The starting design is a 72-residue minibinder directed against an alpha/beta hydrolase.

Target sequence: MTIGLFSRCAGCNATLFAMTRKPEVFKGVRCMVSPQPLSAGVSLRKALERFKIPPEYIKDLDEKVRLKTSFTIDQFSPVPWAKSVMIPTFLYQVRDDVYTDPSDVQAVYDNIPLSEKRLYWIEGTTKRWHGYTYFQRHPEQMLEWFEQYMR

Starting binder sequence: RKYIIIVIDSDGAIAVVRIDKSKGKRRARVLDQSPSRSGRKIEFSNDDDNNRVVVIDNYSLDDEFDLFSFLL

The predicted pose of the binder on its target:
């Protein structure tokens, strides 16, 4: 029985952090699909701007994230942890969602040290949840990824 | 042909899903699922004609609220 991962958003962050700290736990895992990785600092600063909240309130948000996660909002990012990924990984992201910068997701992809990786951009929407439901509508790429590596 | 997908969701929920593939058709079954903070459940709709095997809860109308709920 082979095992693959499906980790999304903050679940991707947690998975990548665990790969960084405890890589032996992932021995035998064949591959991963990771929709919409999220950098907390990027997302929260964009939220303050969207809701027209003064940017100095970022300090209050940072404190709350630190209490919940033990990381600052700038440390709670998959970008550096992507360097610890040693399994084939398929990322996808709504390019224009209001929570992320495309450059941040590109950096996650670029930092993965394997050649067996894919980044797929979902176009034509700004709605992050269209990324979450994308594989209900278009399951072929995800299923092909798992079937390629779960043999 | 059977394999396991471990799902690690945005709100910390974890699910264990078995995929059975036979004769070009896929069936998915949730073997175990932890509670989620948002009340979401990971459900499958097994649609043999469209190969739909994973249904992950929809954040469609409250993405910004869900982000704040997770982080705050």
């Amino acid at each position: 029985m082979t095992i693959g991962l499906f980790s999304r958003c903050a679940g991707c962050n947690a998975t990548l952090f665990a790969m960084t700290r405890k890589p032996e736990v992932f021995k035998g895992v064949r591959c991963m699909v990771s929709p919409q990785p999220l950098s907390a600092g990027v997302s929260l600063r964009k939220a303050l701007e969207r809701f027209k909240i003064p940017p100095e309130y970022i300090k209050d948000l940072d404190e709350k994230v630190r209490l919940k996660t033990s990381f600052t909002i700038d440390q709670f990012s998959p970008v550096p942890w992507a360097k610890s990924v040693m399994i084939p990984t398929f990322l996808y992201q709504v390019r224009d969602d209001v929570y992320t910068d495309p450059s941040d997701v590109q950096a996650v992809y670029d930092n993965i040290p394997l050649s067996e990786k894919r980044l797929y951009w979902i176009e034509g929407t700004t709605k992050r949840w269209h990324g979450y439901t994308y594989f209900q509508r278009h399951p072929e790429q995800m299923l092909e990824w798992f079937e390629q590596y779960m043999r | 042909r059977k394999y396991i997908i471990i799902v690690i969701d945005s709100d910390g929920a974890i699910a264990v899903v078995r995929i059975d593939k036979s004769k070009g058709k896929r069936r998915a079954r949730v073997l175990d699922q932890s509670p989620s903070r948002s009340g979401r459940k990971i459900e499958f709709s097994n649609d043999d004609d469209n190969n739909r095997v994973v249904v992950i809860d929809n954040y469609s109308l409250d993405d910004e609220f869900d982000l704040f709920s997770f982080l705050l």

The binder's first strand pairs with a strand near the target's N-terminus, with binder Ile4, Ile6 and Ile8 forming backbone hydrogen bonds along target Thr2 to Arg8. Salt bridges link binder Asp9 to target Arg8, and binder Lys21 and Arg26 to target Glu147. The binder's C-terminal helix rests against a largely nonpolar surface that includes target Leu44, Phe51 and Tyr99. All structures and effects on binding described here are computed, not measured.

## Mutant K2M

With K2M, predicted binding is essentially unaffected. Binder Lys2, early in the first strand, lies against target Met1, and methionine does the same. Both side chains offer a flexible hydrocarbon stretch, which may be all this contact needs. The starting design remains the template, the best design so far and the basis of the next mutant.

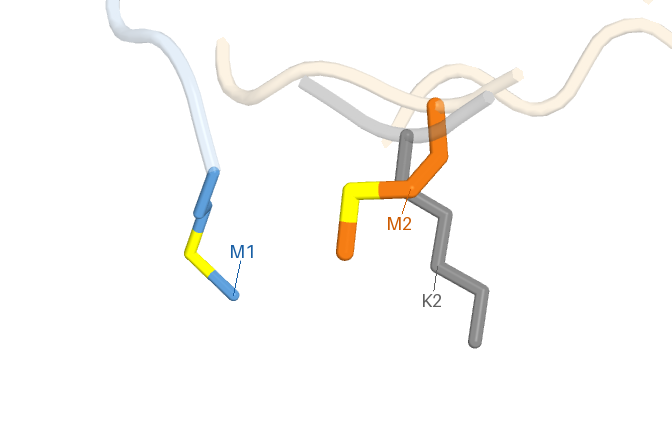
The K2M replacement beside target Met1, with the old side chain in gray, the new one in orange and the target in blue. Dashes in these pictures mark polar contacts in a single prediction; the text follows the consensus of the predictions, so the two can differ.

## Mutant D9T

According to the prediction, the D9T mutant binds worse than the template. Binder Asp9 ends the first strand with a salt bridge to target Arg8, which neutral threonine cannot form. The lost charge is a plausible cause, although the mutant cannot be placed reliably on the target.

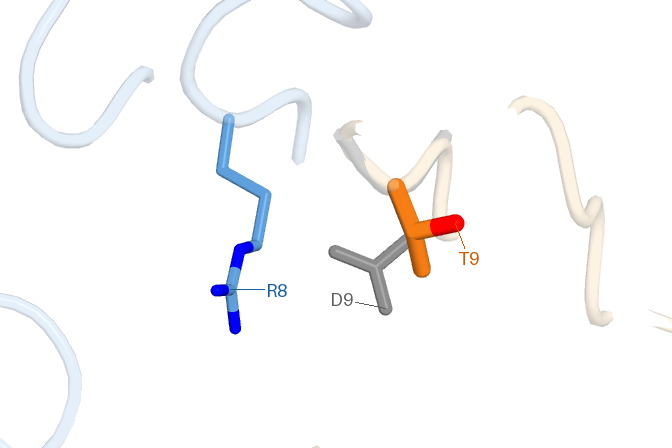
The D9T replacement near target Arg8.

## Mutant I4R/L61E

Together, I4R and L61E are expected to make the binder superior to the template. In the first strand, Arg4 keeps the backbone hydrogen bonds to target Thr2 and Gly4 and the contact with target Met1, but gives up target Ile3. In the helix, Leu61 has no consistent partner, whereas Glu61 forms a salt bridge with target Lys127 and rests against target Trp129. The new charge pair is an attractive explanation, but neither replacement is tested alone. Both are carried forward.

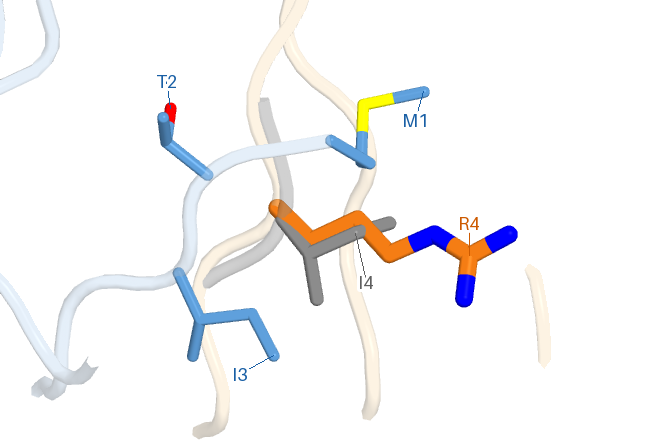
The I4R replacement with target Met1, Thr2 and Ile3.

## Mutant V55Y

In the case of V55Y, modelled binding improves. Valine, in the binder's fifth strand, only grazes target Gln136. Tyrosine reaches target Phe6 and Arg8 and hydrogen-bonds to the latter. Its large ring and polar tip probably suit this pairing of aromatic and charged neighbours, adding a further hold on the target strand. This mutant becomes the template.

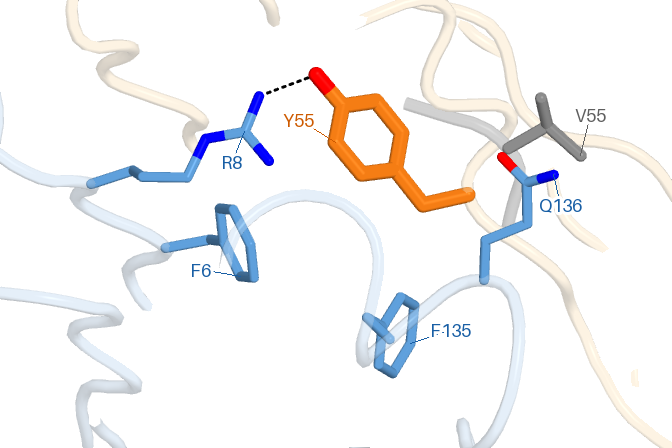
The V55Y replacement among target Phe6, Arg8, Phe135 and Gln136.

## Mutant I8N

The I8N mutant is predicted to bind far worse than the template. Binder Ile8 makes backbone hydrogen bonds with target Phe6 and Arg8 and sits against target Ser7 and Gly11. No dependable arrangement emerges for the mutant. Asparagine is polar and less inclined to form strands, so it may undermine both packing and pairing.

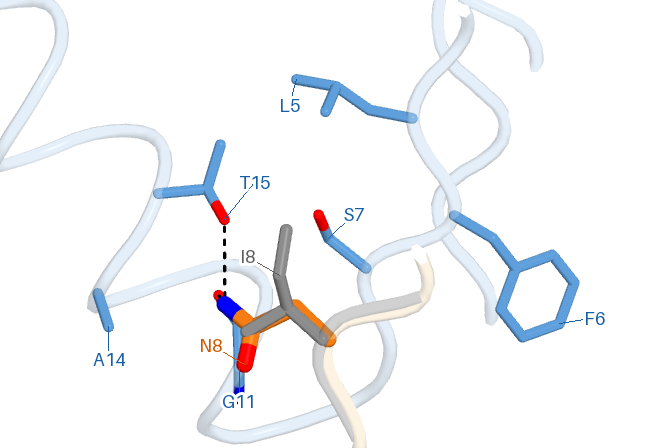
The I8N replacement near target Phe6, Ser7, Gly11 and Thr15.

## Mutant I6T

In computed binding, I6T leaves the binder far inferior to the template. Binder Ile6, midway along the paired strand, hydrogen-bonds through its backbone to target Gly4 and Phe6 and contacts target Ile3. The mutant's placement is uncertain. Threonine retains branching at the beta carbon but is smaller and polar, suggesting that branching without nonpolar bulk is insufficient.

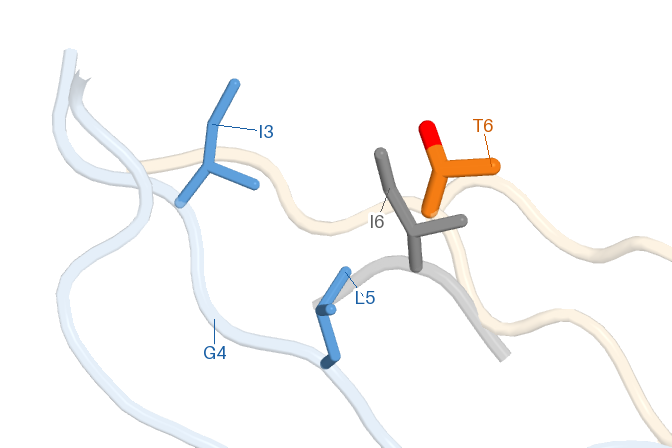
The I6T mutant laid onto the template's pose, with target Ile3, Gly4 and Leu5.

## Mutant R26K

With R26K, predicted binding suffers greatly. Arg26, in the binder's third strand, lies against target Leu143 and forms a salt bridge with target Glu147. Lysine keeps the charge but holds no lasting contact. Binder Tyr3 gains a hydrogen bond to Glu147, while binder Ile5 and Arg52 lose target Phe6 and Pro139, respectively. Arginine's reach and broad guanidinium group may let it serve both of its partners at once.

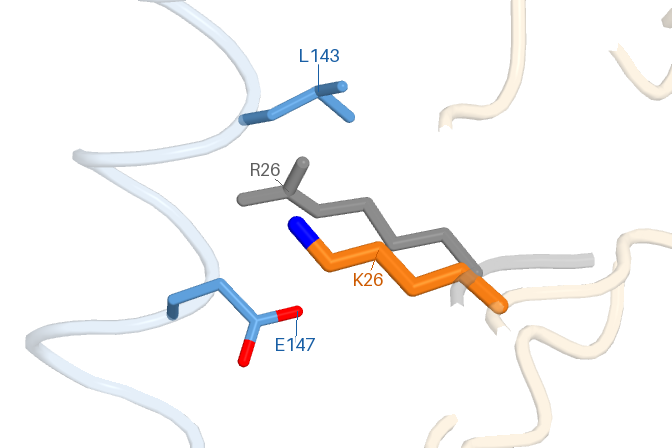
The R26K replacement beside target Leu143 and Glu147.

## Mutant I5Y

By the prediction, the I5Y mutant binds far worse than the template. Binder Ile5, in the first strand, nestles among target Leu5, Phe6 and Phe146. A bulky ring bearing a hydroxyl may not fit this nonpolar space, though the modelled complex is too uncertain to establish a clash.

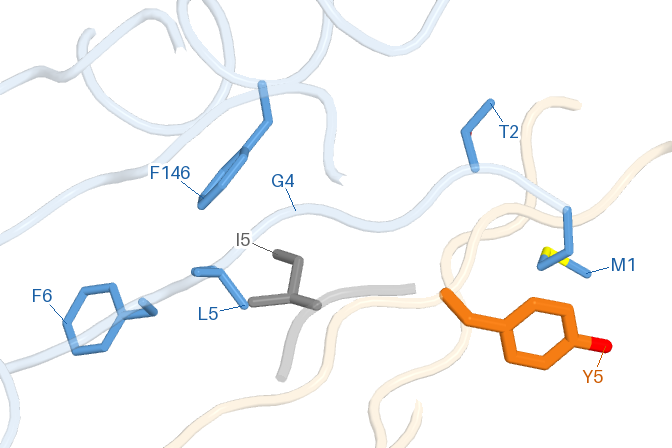
The I5Y mutant laid onto the template's pose, near target Leu5, Phe6 and Phe146.

## Mutant I6L

I6L is expected to make the binder inferior to the template. Leucine preserves the backbone hydrogen bonds but touches target Leu5 instead of Ile3, and binder Leu67 loses target Arg128. Taken with I6T, this suggests that the position favors nonpolar bulk and beta branching together. Isoleucine supplies both, while each substitute supplies only one.

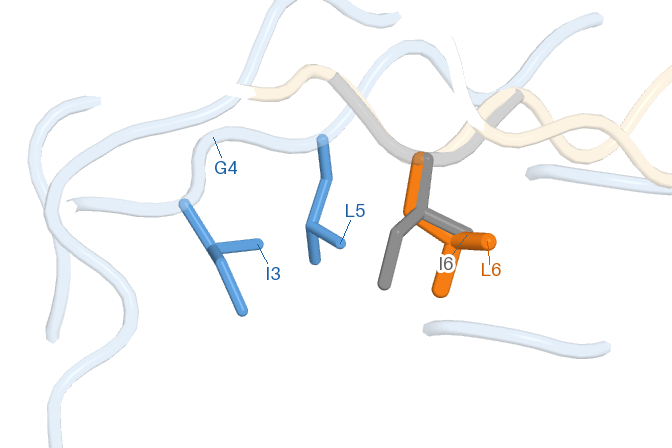
The I6L replacement with target Ile3, Gly4 and Leu5.

## Mutant S69V

As for S69V, computed binding suffers. At this position in the binder's helix, serine and valine alike only brush target Lys68, so the local contacts do not explain the result. Elsewhere, binder Leu67 loses its contact with target Arg128.

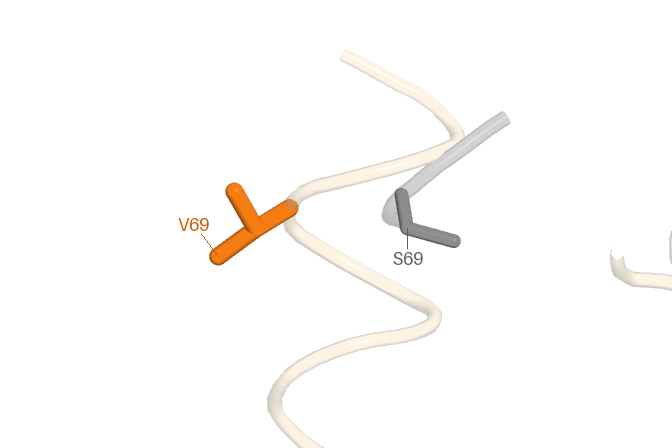
The S69V replacement, with no target residue close enough to be drawn.

## Mutant I8V

The I8V mutant is predicted to bind worse than the template. Valine keeps the same backbone hydrogen bonds and still meets target Ser7 and Gly11, so no lost contact accounts for the decline. Being one carbon smaller, it may fill the space less completely. The milder penalty than for asparagine fits a preference for nonpolar, strand-forming side chains.

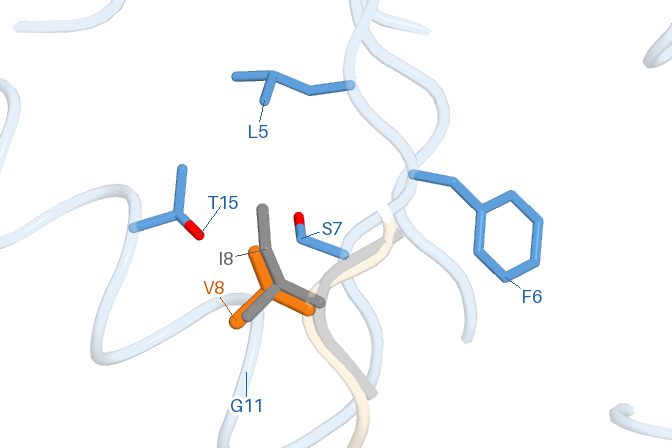
The I8V replacement near target Phe6, Ser7 and Gly11.

## Mutant R26K/Y55K

In modelled binding, R26K and Y55K together make the binder far inferior to the template. Here binder Lys26 retains the salt bridge to target Glu147 but again lacks target Leu143. Binder Lys55 touches target Gln136 in place of tyrosine's contacts with target Phe6 and Arg8. Since R26K alone carries a large penalty, the share due to Y55K is unknown.

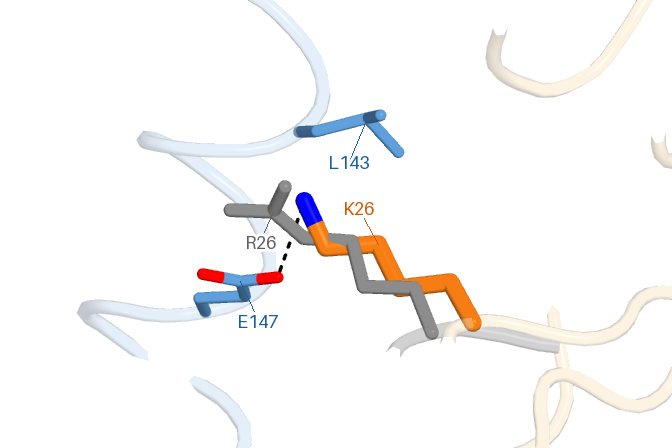
The R26K replacement in the double mutant, beside target Leu143 and Glu147.

## Mutant L71Y

With L71Y, predicted binding weakens. Leu71, at the end of the binder's helix, contacts target Val65 and Phe76. Tyrosine keeps Phe76 but trades Val65 for target Ala40, while binder Leu67 and Leu72 lose target Arg128 and Leu61, respectively. The larger ring may disturb the seating of the helix.

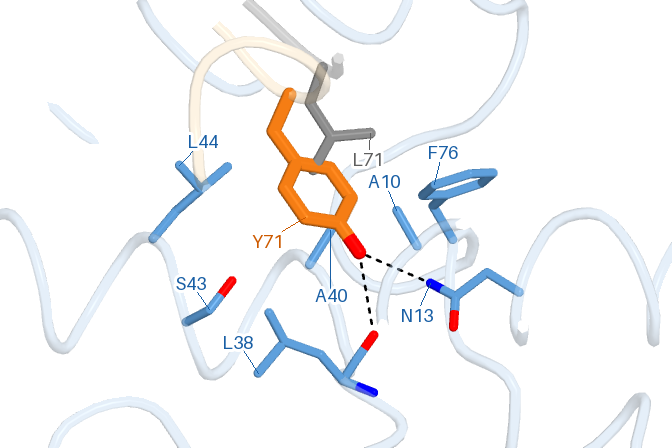
The L71Y replacement among target Leu38, Ala40, Leu44 and Phe76.

## Mutant R1M

According to the prediction, the R1M mutant binds far better than the template. Arginine at the binder's N-terminus has no stable partner, whereas methionine settles against target Glu147, Met150 and Arg151. A flexible, uncharged chain probably suits Met150 and the hydrocarbon portions of its neighbours, and avoids repulsion from Arg151. Along the strand, binder Ile5 exchanges target Phe6 for Gly4, binder Asp9 adds packing against target Arg8, and binder Tyr3 loses target Thr2. R1M joins the template.

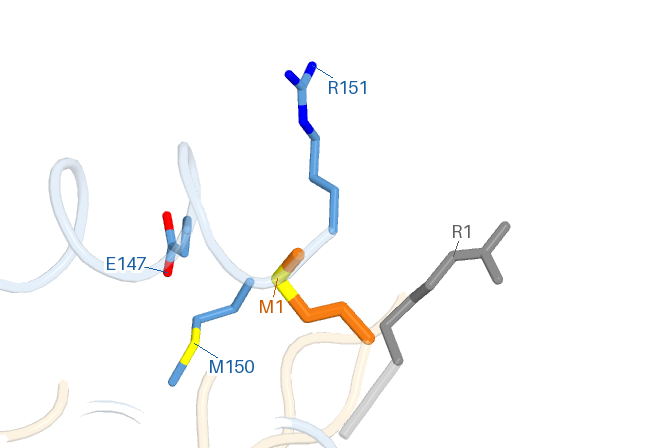
The R1M replacement with target Glu147, Met150 and Arg151.

## Mutant D9E

D9E is expected to leave the binder far inferior to the template. Binder Asp9 both rests against target Arg8 and pairs with its charge, while the glutamate mutant finds no trustworthy placement. Since neutral threonine also fares poorly, the position seems to need a negative charge on a short side chain.

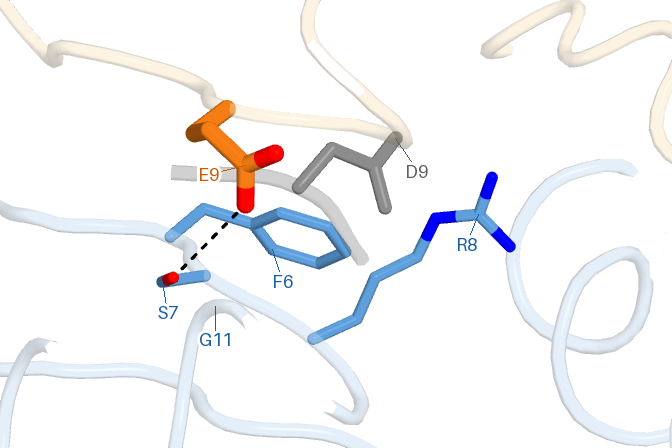
The D9E replacement near target Phe6, Ser7, Arg8 and Gly11.

## Mutant R52V

In the case of R52V, computed binding suffers. Arg52, in the binder's fifth strand, lies against target Pro139 and forms a salt bridge with target Glu140. Valine only skims target Pro139 and Leu143, and the contacts of binder Val53 and Val54 rearrange. The loss of both charge and reach is the likely cause, and the template keeps Arg52.

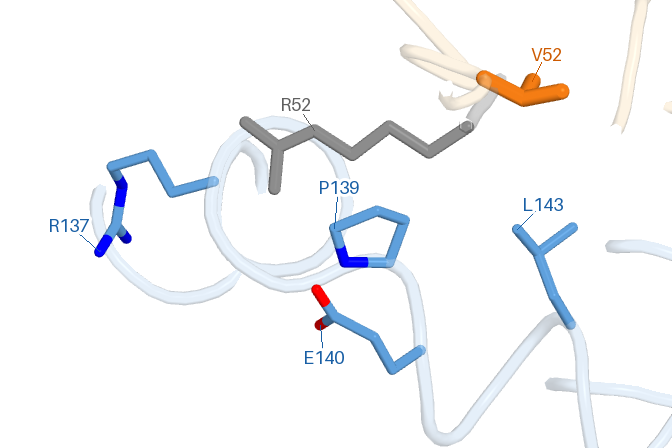
The R52V replacement near target Arg137, Pro139, Glu140 and Leu143.

## What the predictions favor

The best design of the series carries R1M, I4R, V55Y and L61E, and is predicted to bind far better than the starting design, with a confidently modelled interface.

Final binder sequence: MKYRIIVIDSDGAIAVVRIDKSKGKRRARVLDQSPSRSGRKIEFSNDDDNNRVVYIDNYSEDDEFDLFSFLL

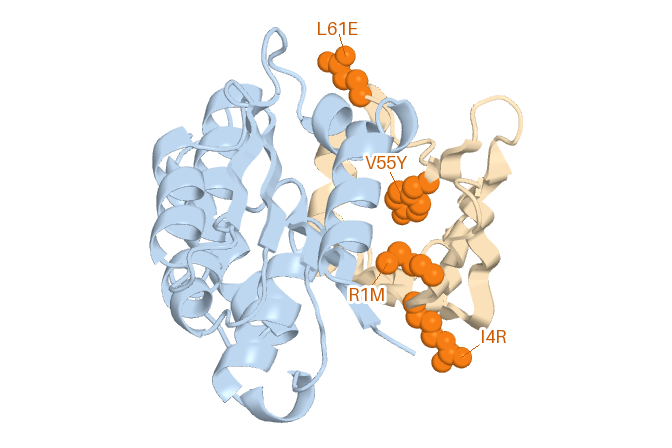
The whole final complex, with the target in pale blue, the binder in pale orange and the side chains that differ from the start as orange spheres.

The predictions favor a binder whose first strand pairs with the target's N-terminal strand, with isoleucine at binder positions 5, 6 and 8 and aspartate at 9 facing target Arg8. Around this core, they favor methionine at binder position 1 against the target's C-terminus, tyrosine at 55 beside target Phe6 and Arg8, and arginines at 26 and 52 reaching target Glu147 and Glu140. Binder Glu61 opposite target Lys127 is supported only in combination with binder Arg4, while position 2 accepts lysine or methionine.

They disfavor polar residues at binder positions 6 and 8, tyrosine at 5 or 71, valine at 52 or 69, and threonine at 9. Even the conservative replacements I6L, I8V, D9E and R26K lower predicted binding, so this target appears to select for side-chain length and shape as well as charge and hydrophobicity.